# Minibinder variants against an MGMT family protein

The target is an MGMT family protein from Bacteria candidate phyla.

Target sequence: MQNEPSALKKFAPDVFEYLTTIPKGKVTTYGQIARDLFLSTPRLVGKILHQNPDSSQFPCHRVVFSDGRLAPGYAFGGAKVQEQKLRAEGVIFKKNKVDLSKCLF

Starting binder sequence: SEERLRRLLDRQRRMRDFLERLRRLFGELVEEFARGGGADRAQIREVHRQIMFVRREIARNQREIIAAL

In silico complex, binder last:
């Protein structure tokens, strides 16, 4: 949305900790993270995940939109790289979207 | 069920804990702003909106707790 500093980014550690609980082969959504961490907007989650310091430690590739779409702005190579990582982990797709009925954590 | 009630009560506790952290952040921002520090009005408004959101979620969850009794 904007480059304004967000005071709520002080809760970024909570978001990154949440990511470590998502197992390989499963995904969650920006909305579910926001709901579980009581944040009013999934957009804030997306902004926090974009600043992930270490994709191997914090698997932000396991976060998708509520309809299973991948993130065009996935910080480590866009939606194509995110798809490659998810498929390597056994995540099931229906066309270009994650099959949430089978893979939602 | 008893399991659903436990989940609702746990969620209520976790939301109240988060609200306390938000209120602490709010107070820090207001105090910093009053000292002429780095905090600004937009940050204070953002945290206030988040506090109000969590308060509404607590109220909604409370009604679900009552309905589950």
């Amino acid at each position: 949305m904007q480059n304004e500093p967000s005071a709520l980014k002080k809760f970024a550690p909570d978001v990154f900790e949440y990511l470590t609980t998502i197992p390989k082969g499963k995904v969650t959504t920006y909305g579910q993270i926001a709901r579980d961490l009581f944040l009013s907007t999934p957009r804030l989650v997306g902004k926090i995940l974009h600043q992930n310091p270490d994709s191997s430690q914090f698997p932000c590739h396991r976060v998708v939109f509520s309809d299973g779409r991948l993130a065009p702005g996935y910080a480590f190579g866009g939606a194509k790289v995110q798809e490659q990582k998810l498929r390597a982990e056994g995540v099931i797709f229906k066309k270009n979207k994650v099959d949430l009925s089978k893979c939602l954590f | 069920s008893e399991e659903r009630l436990r989940r609702l009560l746990d969620r209520q506790r976790r939301m109240r804990d988060f609200l306390e952290r938000l209120r602490r952040l709010f107070g820090e921002l207001v105090e910093e702003f009053a000292r002429g520090g780095g905090a600004d009005r937009a940050q204070i408004r953002e945290v206030h909106r988040q506090i109000m959101f969590v308060r509404r979620e607590i109220a909604r969850n409370q009604r679900e707790i009552i309905a589950a009794l």

All structures here are computed models of binder and target together, and each outcome is a prediction drawn from them, not a measurement.

## Around the target's F38 loop

The first variant makes two swaps in binder helix 1, R11E and R21I. In the starting design, R11 rests against target F38, while R21 lies on target F11 and forms a salt bridge with target D14. The pair is predicted to be strongly deleterious, so the start remains the incumbent, the best design so far. The variant has no reliable modeled pose. Losing the salt bridge and reversing the charge at position 11 are both plausible causes, but their effects cannot be separated here.

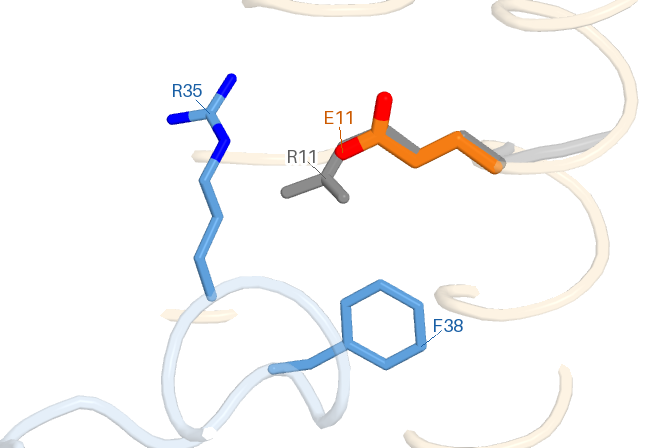
R11E, overlaid on the earlier pose near target R35 and F38, with the old side chain gray, the new one orange and target residues blue. Here and below, any dashes link polar atoms that lie close in one sampled model; the text counts only contacts that most of the models share.

The next variant combines D40T, in the loop between the binder's helices, with F53Y in helix 2. Binder D40 has no lasting contact with the target, and F53 leans on target S40. Together the swaps are predicted to be beneficial, and both pass into the new incumbent. T40 only grazes target E4, whereas Y53 lies across target F38, L39 and S40. Tyrosine keeps the aromatic ring and adds a hydroxyl, which may suit a loop that mixes nonpolar and polar groups, although neither swap is tested alone.

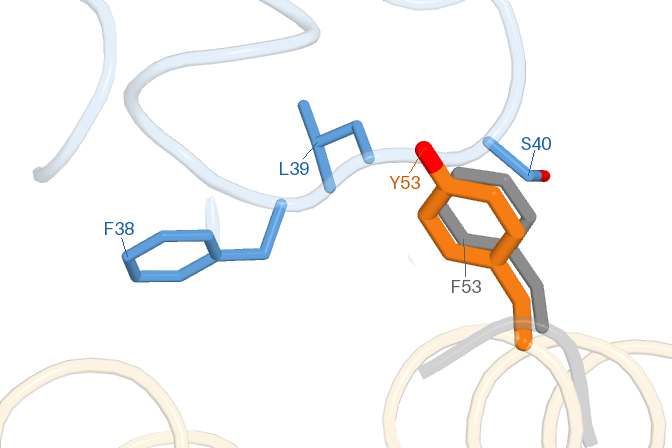
F53Y beside target F38, L39 and S40.

F18V alters the middle of helix 1, where the binder's phenylalanine nestles among target F11, F38 and L39. This variant is expected to be a much weaker binder than the incumbent, and it cannot be placed on the target with confidence. Valine is hydrophobic too, but it is probably too short to span the space between these residues. Its branch close to the backbone also makes it a poorer fit for a helix.

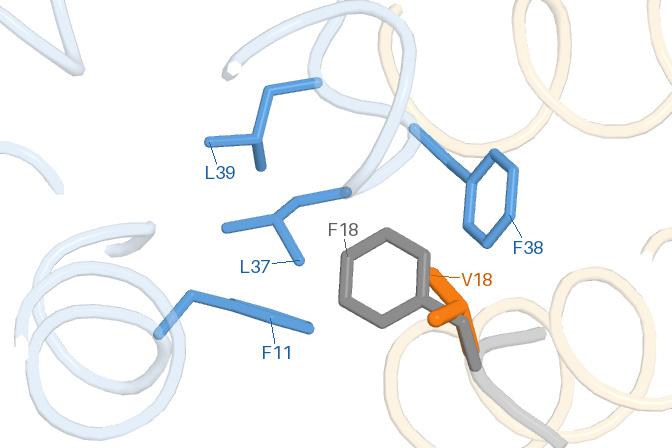
F18V among target F11, L37, F38 and L39.

R11M replaces a binder arginine that, in the incumbent, lies against target F38 and donates a hydrogen bond to the backbone of target R35. The swap is predicted to be highly deleterious. No dependable complex emerges, so the reason must be inferred: methionine can imitate the long nonpolar stem of arginine, but not its charged, hydrogen-bonding tip.

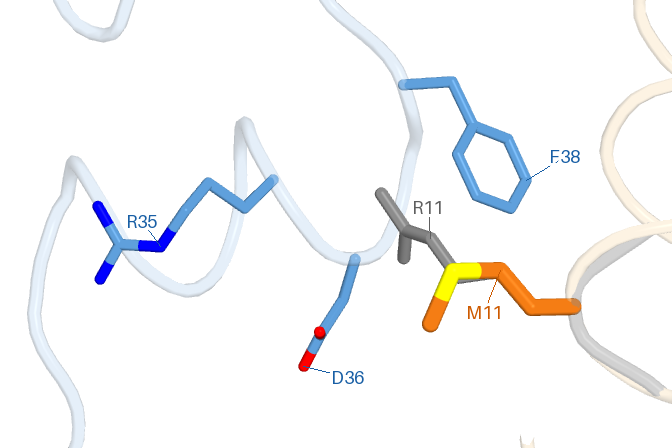
R11M, superimposed on the earlier pose, with target R35, D36 and F38.

## Toward the ends of the binder's helices

Near the end of helix 2, A67R changes a binder alanine that makes no consistent contact with the target. The result is expected to be a stronger binder and becomes the incumbent. R67 makes no consistent contact either, so the interface does not explain the gain. One possibility is that a positive charge near the helix's C-terminus stabilizes the binder itself.

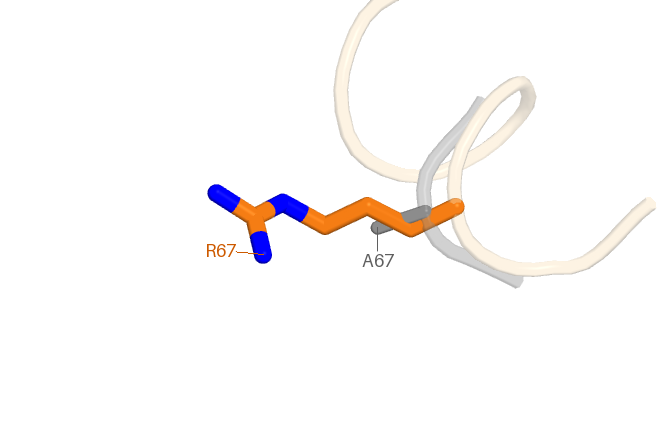
A67R, with no target residue near enough to be drawn.

L29M lies late in helix 1, where the binder's leucine just brushes target A7. This swap is predicted to be deleterious, and the incumbent keeps its leucine. M29 actually sits more fully against target A7, so added contact need not mean a better design. The cost may come from methionine's greater flexibility or from a poorer fit within the binder.

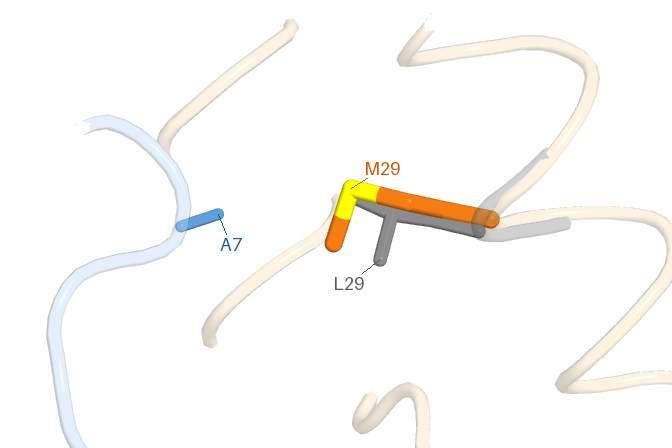
L29M next to target A7.

R11E now appears alone, removing the binder arginine that rests on target F38. A much weaker binder is expected, and the modeling settles on no trustworthy pose. This swap is therefore damaging even without R21I. Glutamate is shorter than arginine and cannot donate a hydrogen bond to a backbone carbonyl. Its negative charge may also be unwelcome where the target helix ends, just before F38.

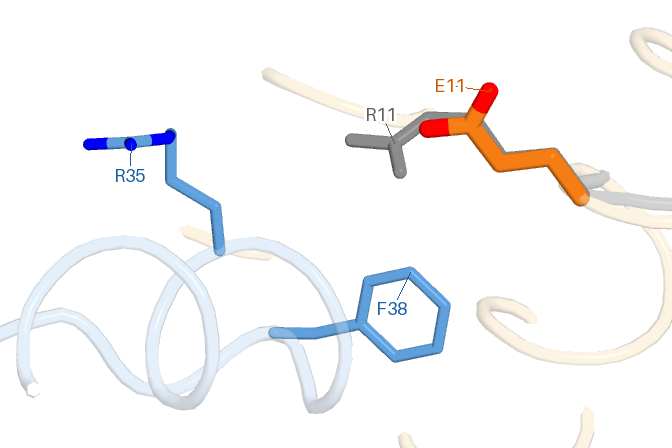
R11E, placed on the earlier pose beside target R35 and F38.

R11V puts a small hydrophobic side chain in place of the same arginine, opposite target F38. It too is predicted to be strongly deleterious, leaving the binder's position uncertain. Acidic, long nonpolar and short nonpolar replacements all fare badly, which suggests that this site needs both arginine's reach and its positively charged end.

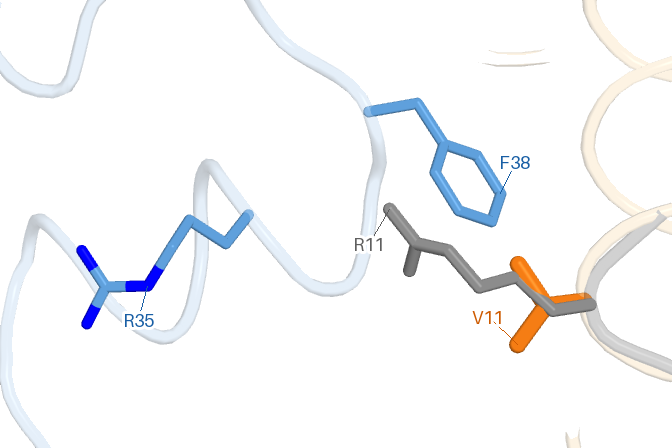
R11V, overlaid on the earlier pose, with target R35 and F38.

## Facing the target's first helix

V47R changes a valine in binder helix 2 that makes only glancing contact with target A7 and L8. The variant is expected to bind far more weakly, and no convincing arrangement of the complex is found. Light contact does not guarantee spare room. A long, charged arginine probably crowds this largely nonpolar spot or is partly buried without a counter-charge.

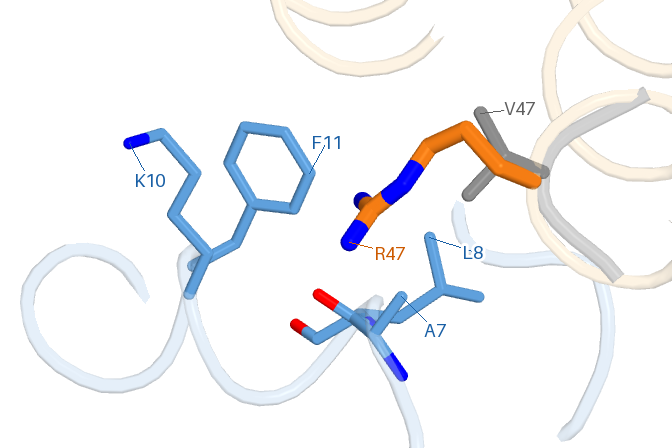
V47R, set onto the earlier pose near target A7, L8, K10 and F11.

R21N and A42E come together, one in each binder helix. R21 covers target F11 and pairs with target D14, while A42 skims target E4. The combination is predicted to be severely deleterious and yields no reliable contacts to inspect. Short, neutral asparagine cannot keep the salt bridge, and the new glutamate could repel target E4. Either swap, or both, may be responsible.

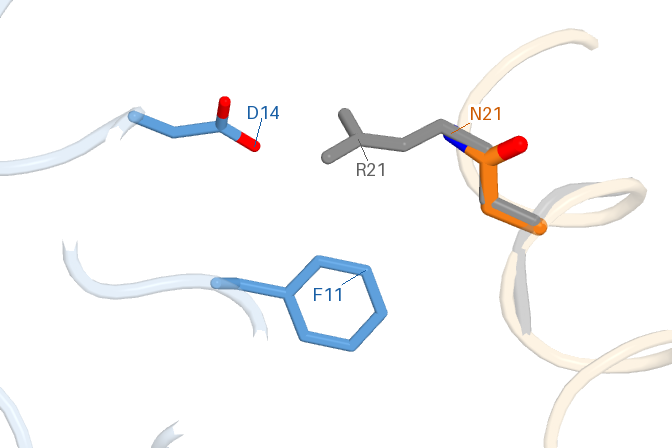
R21N, superimposed on the earlier pose, with target F11 and D14.

## Across the binding face and its margins

Y53R exchanges the helix 2 tyrosine that lies along target F38, L39 and S40. Compared with the incumbent, this is expected to be a much weaker binder. Its placement on the target is unresolved. Arginine has ample length, but it likely cannot substitute for a broad aromatic ring, and it brings a charge close to hydrophobic side chains.

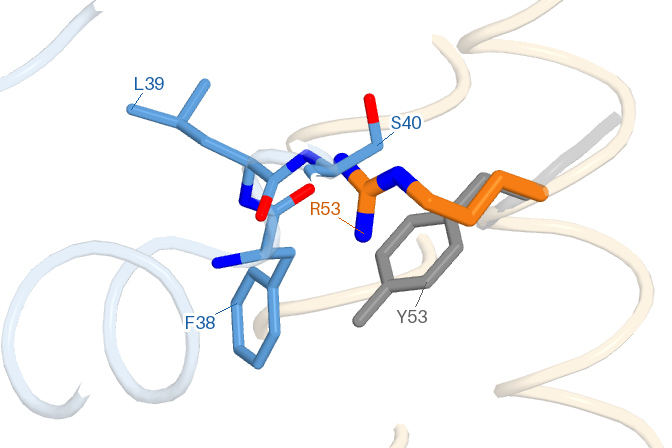
Y53R, overlaid on the earlier pose by target F38, L39 and S40.

R45E reverses the charge of a helix 2 residue that has no persistent target contact. The swap is predicted to be beneficial and joins D40T, F53Y and A67R in the incumbent. E45 also stays clear of the target, so direct contacts offer no explanation. Binder R41 and R49 each lie about one helical turn away, and a glutamate between them might steady the helix by turning repulsion into attraction.

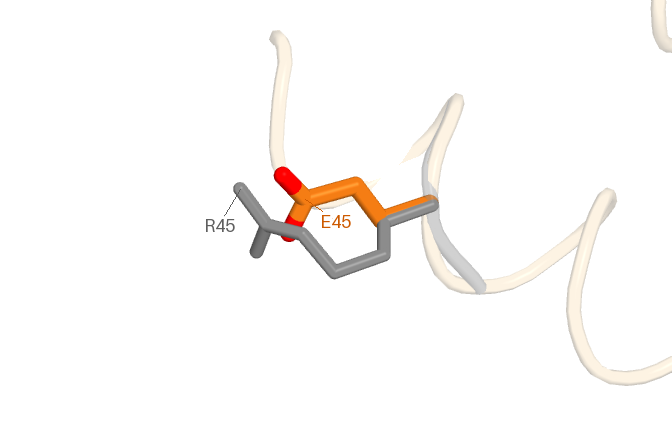
R45E, with no target residue within drawing distance.

The next variant pairs R11M with R21L. In the incumbent, binder R11 meets target F38 and hydrogen-bonds to the backbone of target R35, while binder R21 engages target F11 and D14. The predicted effect is strongly deleterious, with no credible pose. Both replacements keep nonpolar bulk but give up polar interactions. Since R11M alone was already very costly in an earlier incumbent, this variant says little about R21L.

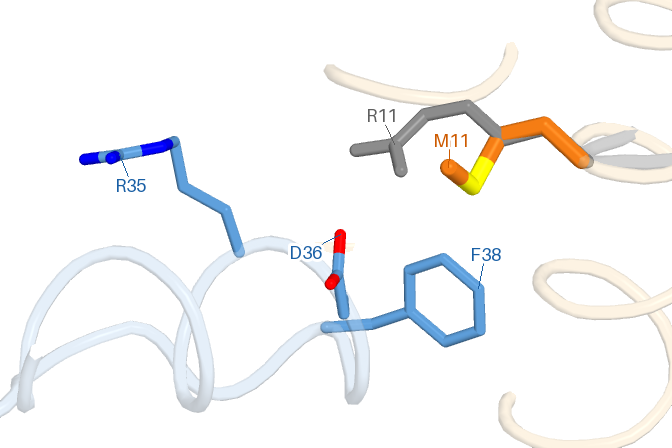
R11M from the paired swap, placed on the earlier pose with target R35, D36 and F38.

E46K reverses another charge in helix 2. Binder E46 hydrogen-bonds to target S6 and the backbone of target A7, and it fits against target S6 and L8. The variant is expected to be a weaker binder. It adopts a different pose, in which K46 forms a salt bridge with target D36 and touches target F105. Lysine cannot accept hydrogen bonds as glutamate does, which probably undermines the original arrangement, and the new salt bridge does not appear to compensate.

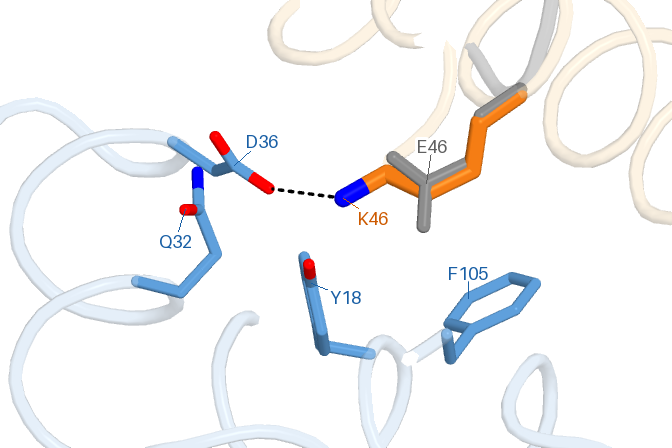
E46K, with the old binder overlaid on the new pose, near target Y18, Q32, D36 and F105.

F18L and R21V shorten two residues on neighboring turns of binder helix 1. F18 sits among target F11, F38 and L39, and R21 shares target F11 while reaching to target D14. This pair is predicted to be highly deleterious, and no well-defined complex results. Smaller side chains would plausibly leave target F11 poorly covered, and valine cannot form the salt bridge. The share due to each swap is unknown.

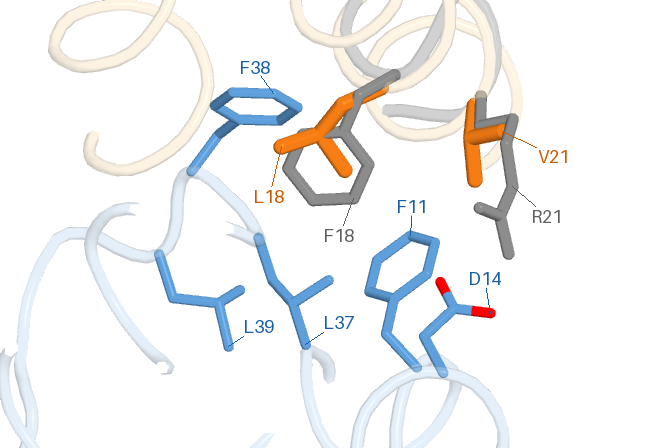
F18L and R21V, set onto the earlier pose, with target F11, D14, L37, F38 and L39.

Y53W enlarges the binder ring that rests on target F38, L39 and S40. The swap is predicted to be deleterious, though less so than arginine at this position. W53 touches the same target residues, so the contacts alone do not account for the loss. The loop seems to prefer an aromatic partner, but tryptophan's bulk or its lack of a hydroxyl may make it a poorer match than tyrosine.

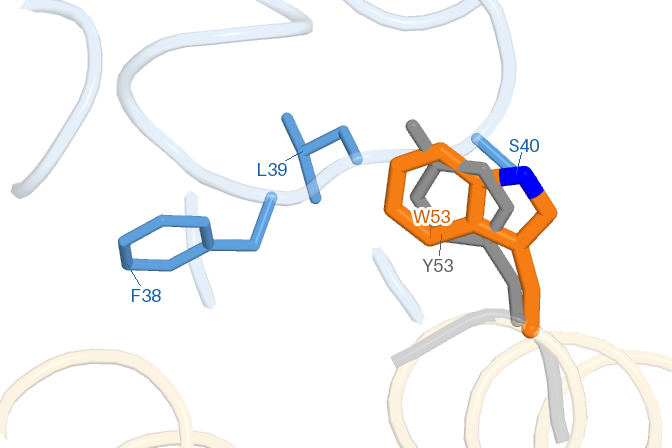
Y53W against target F38, L39 and S40.

E46S trims the binder glutamate that hydrogen-bonds to target S6 and the A7 backbone and lies against target L8. A far weaker binder is expected, and its pose cannot be assigned with confidence. Serine can form hydrogen bonds, but probably cannot reach these partners. Taken with E46K, this suggests a need for a long, negatively charged acceptor at the start of the target helix, where backbone NH groups are exposed.

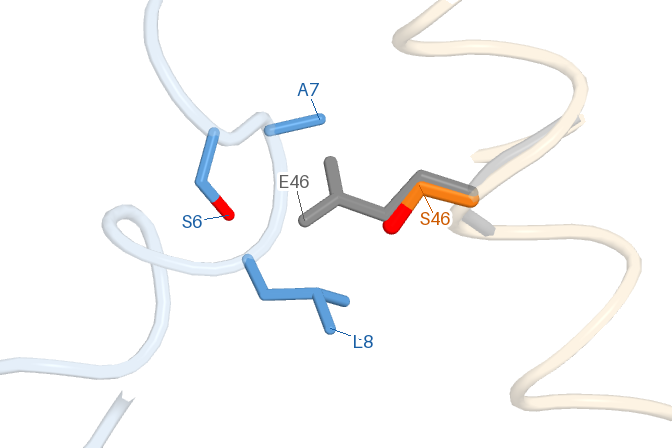
E46S, superimposed on the earlier pose near target S6, A7 and L8.

R14T replaces a helix 1 arginine that flanks target F38 and hydrogen-bonds to the backbone of target D36. The change is predicted to be deleterious, and the incumbent stands. T14 still touches target F38, but the backbone bond is gone, as is the one from binder R11 to target R35. The neighboring arginines may work together to hold the binder against the end of this target helix.

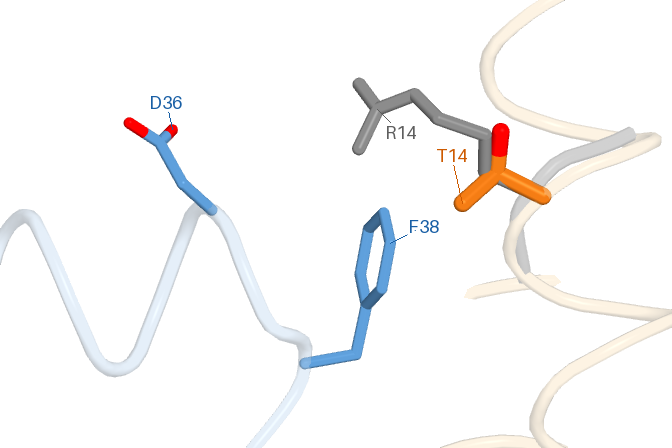
R14T beside target D36 and F38.

## The interface as a whole

The best design overall carries D40T, R45E, F53Y and A67R. It is expected to be a much stronger binder than the starting design, and its interface is modeled with confidence.

Final binder sequence: SEERLRRLLDRQRRMRDFLERLRRLFGELVEEFARGGGATRAQIEEVHRQIMYVRREIARNQREIIRAL

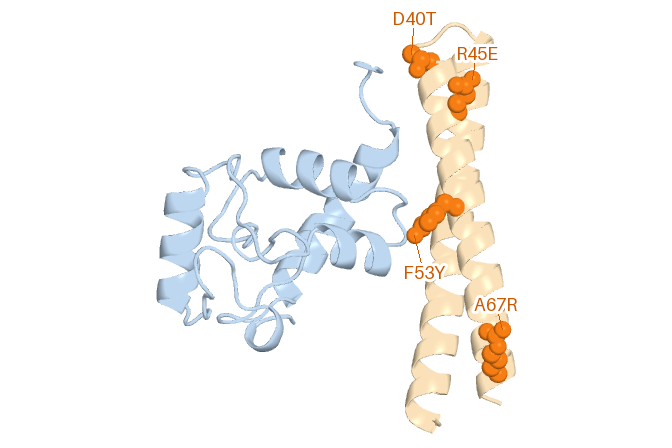
The whole final complex, with the target pale blue, the binder pale orange and the side chains that differ from the start as orange spheres.

The predictions favor a hydrophobic center over target F11, F38 and L39. Binder position 18 does best with its large phenylalanine ring, and position 53 with an aromatic residue, tyrosine in preference to tryptophan. Binder M15, L22 and L25 complete this surface in the model, although no variant tests them.

Around that center, the favored side chains are long and polar, and they often reach the target's backbone. Binder R11 and R14 bond to the backbone of target R35 and D36, and binder E46 to target S6 and A7. Binder Q43 and Q50 add further backbone bonds but are untested. Binder R21 pairs with target D14 and seems worth keeping, though it is only ever changed alongside another residue.

The predictions argue against shrinking binder F18, shortening the polar anchors or changing their charge, putting arginine at position 47 or 53, and trading L29 for methionine. They favor preserving the hydrophobic center and its polar border, with glutamate at binder position 45 and arginine at 67 outside the contact surface.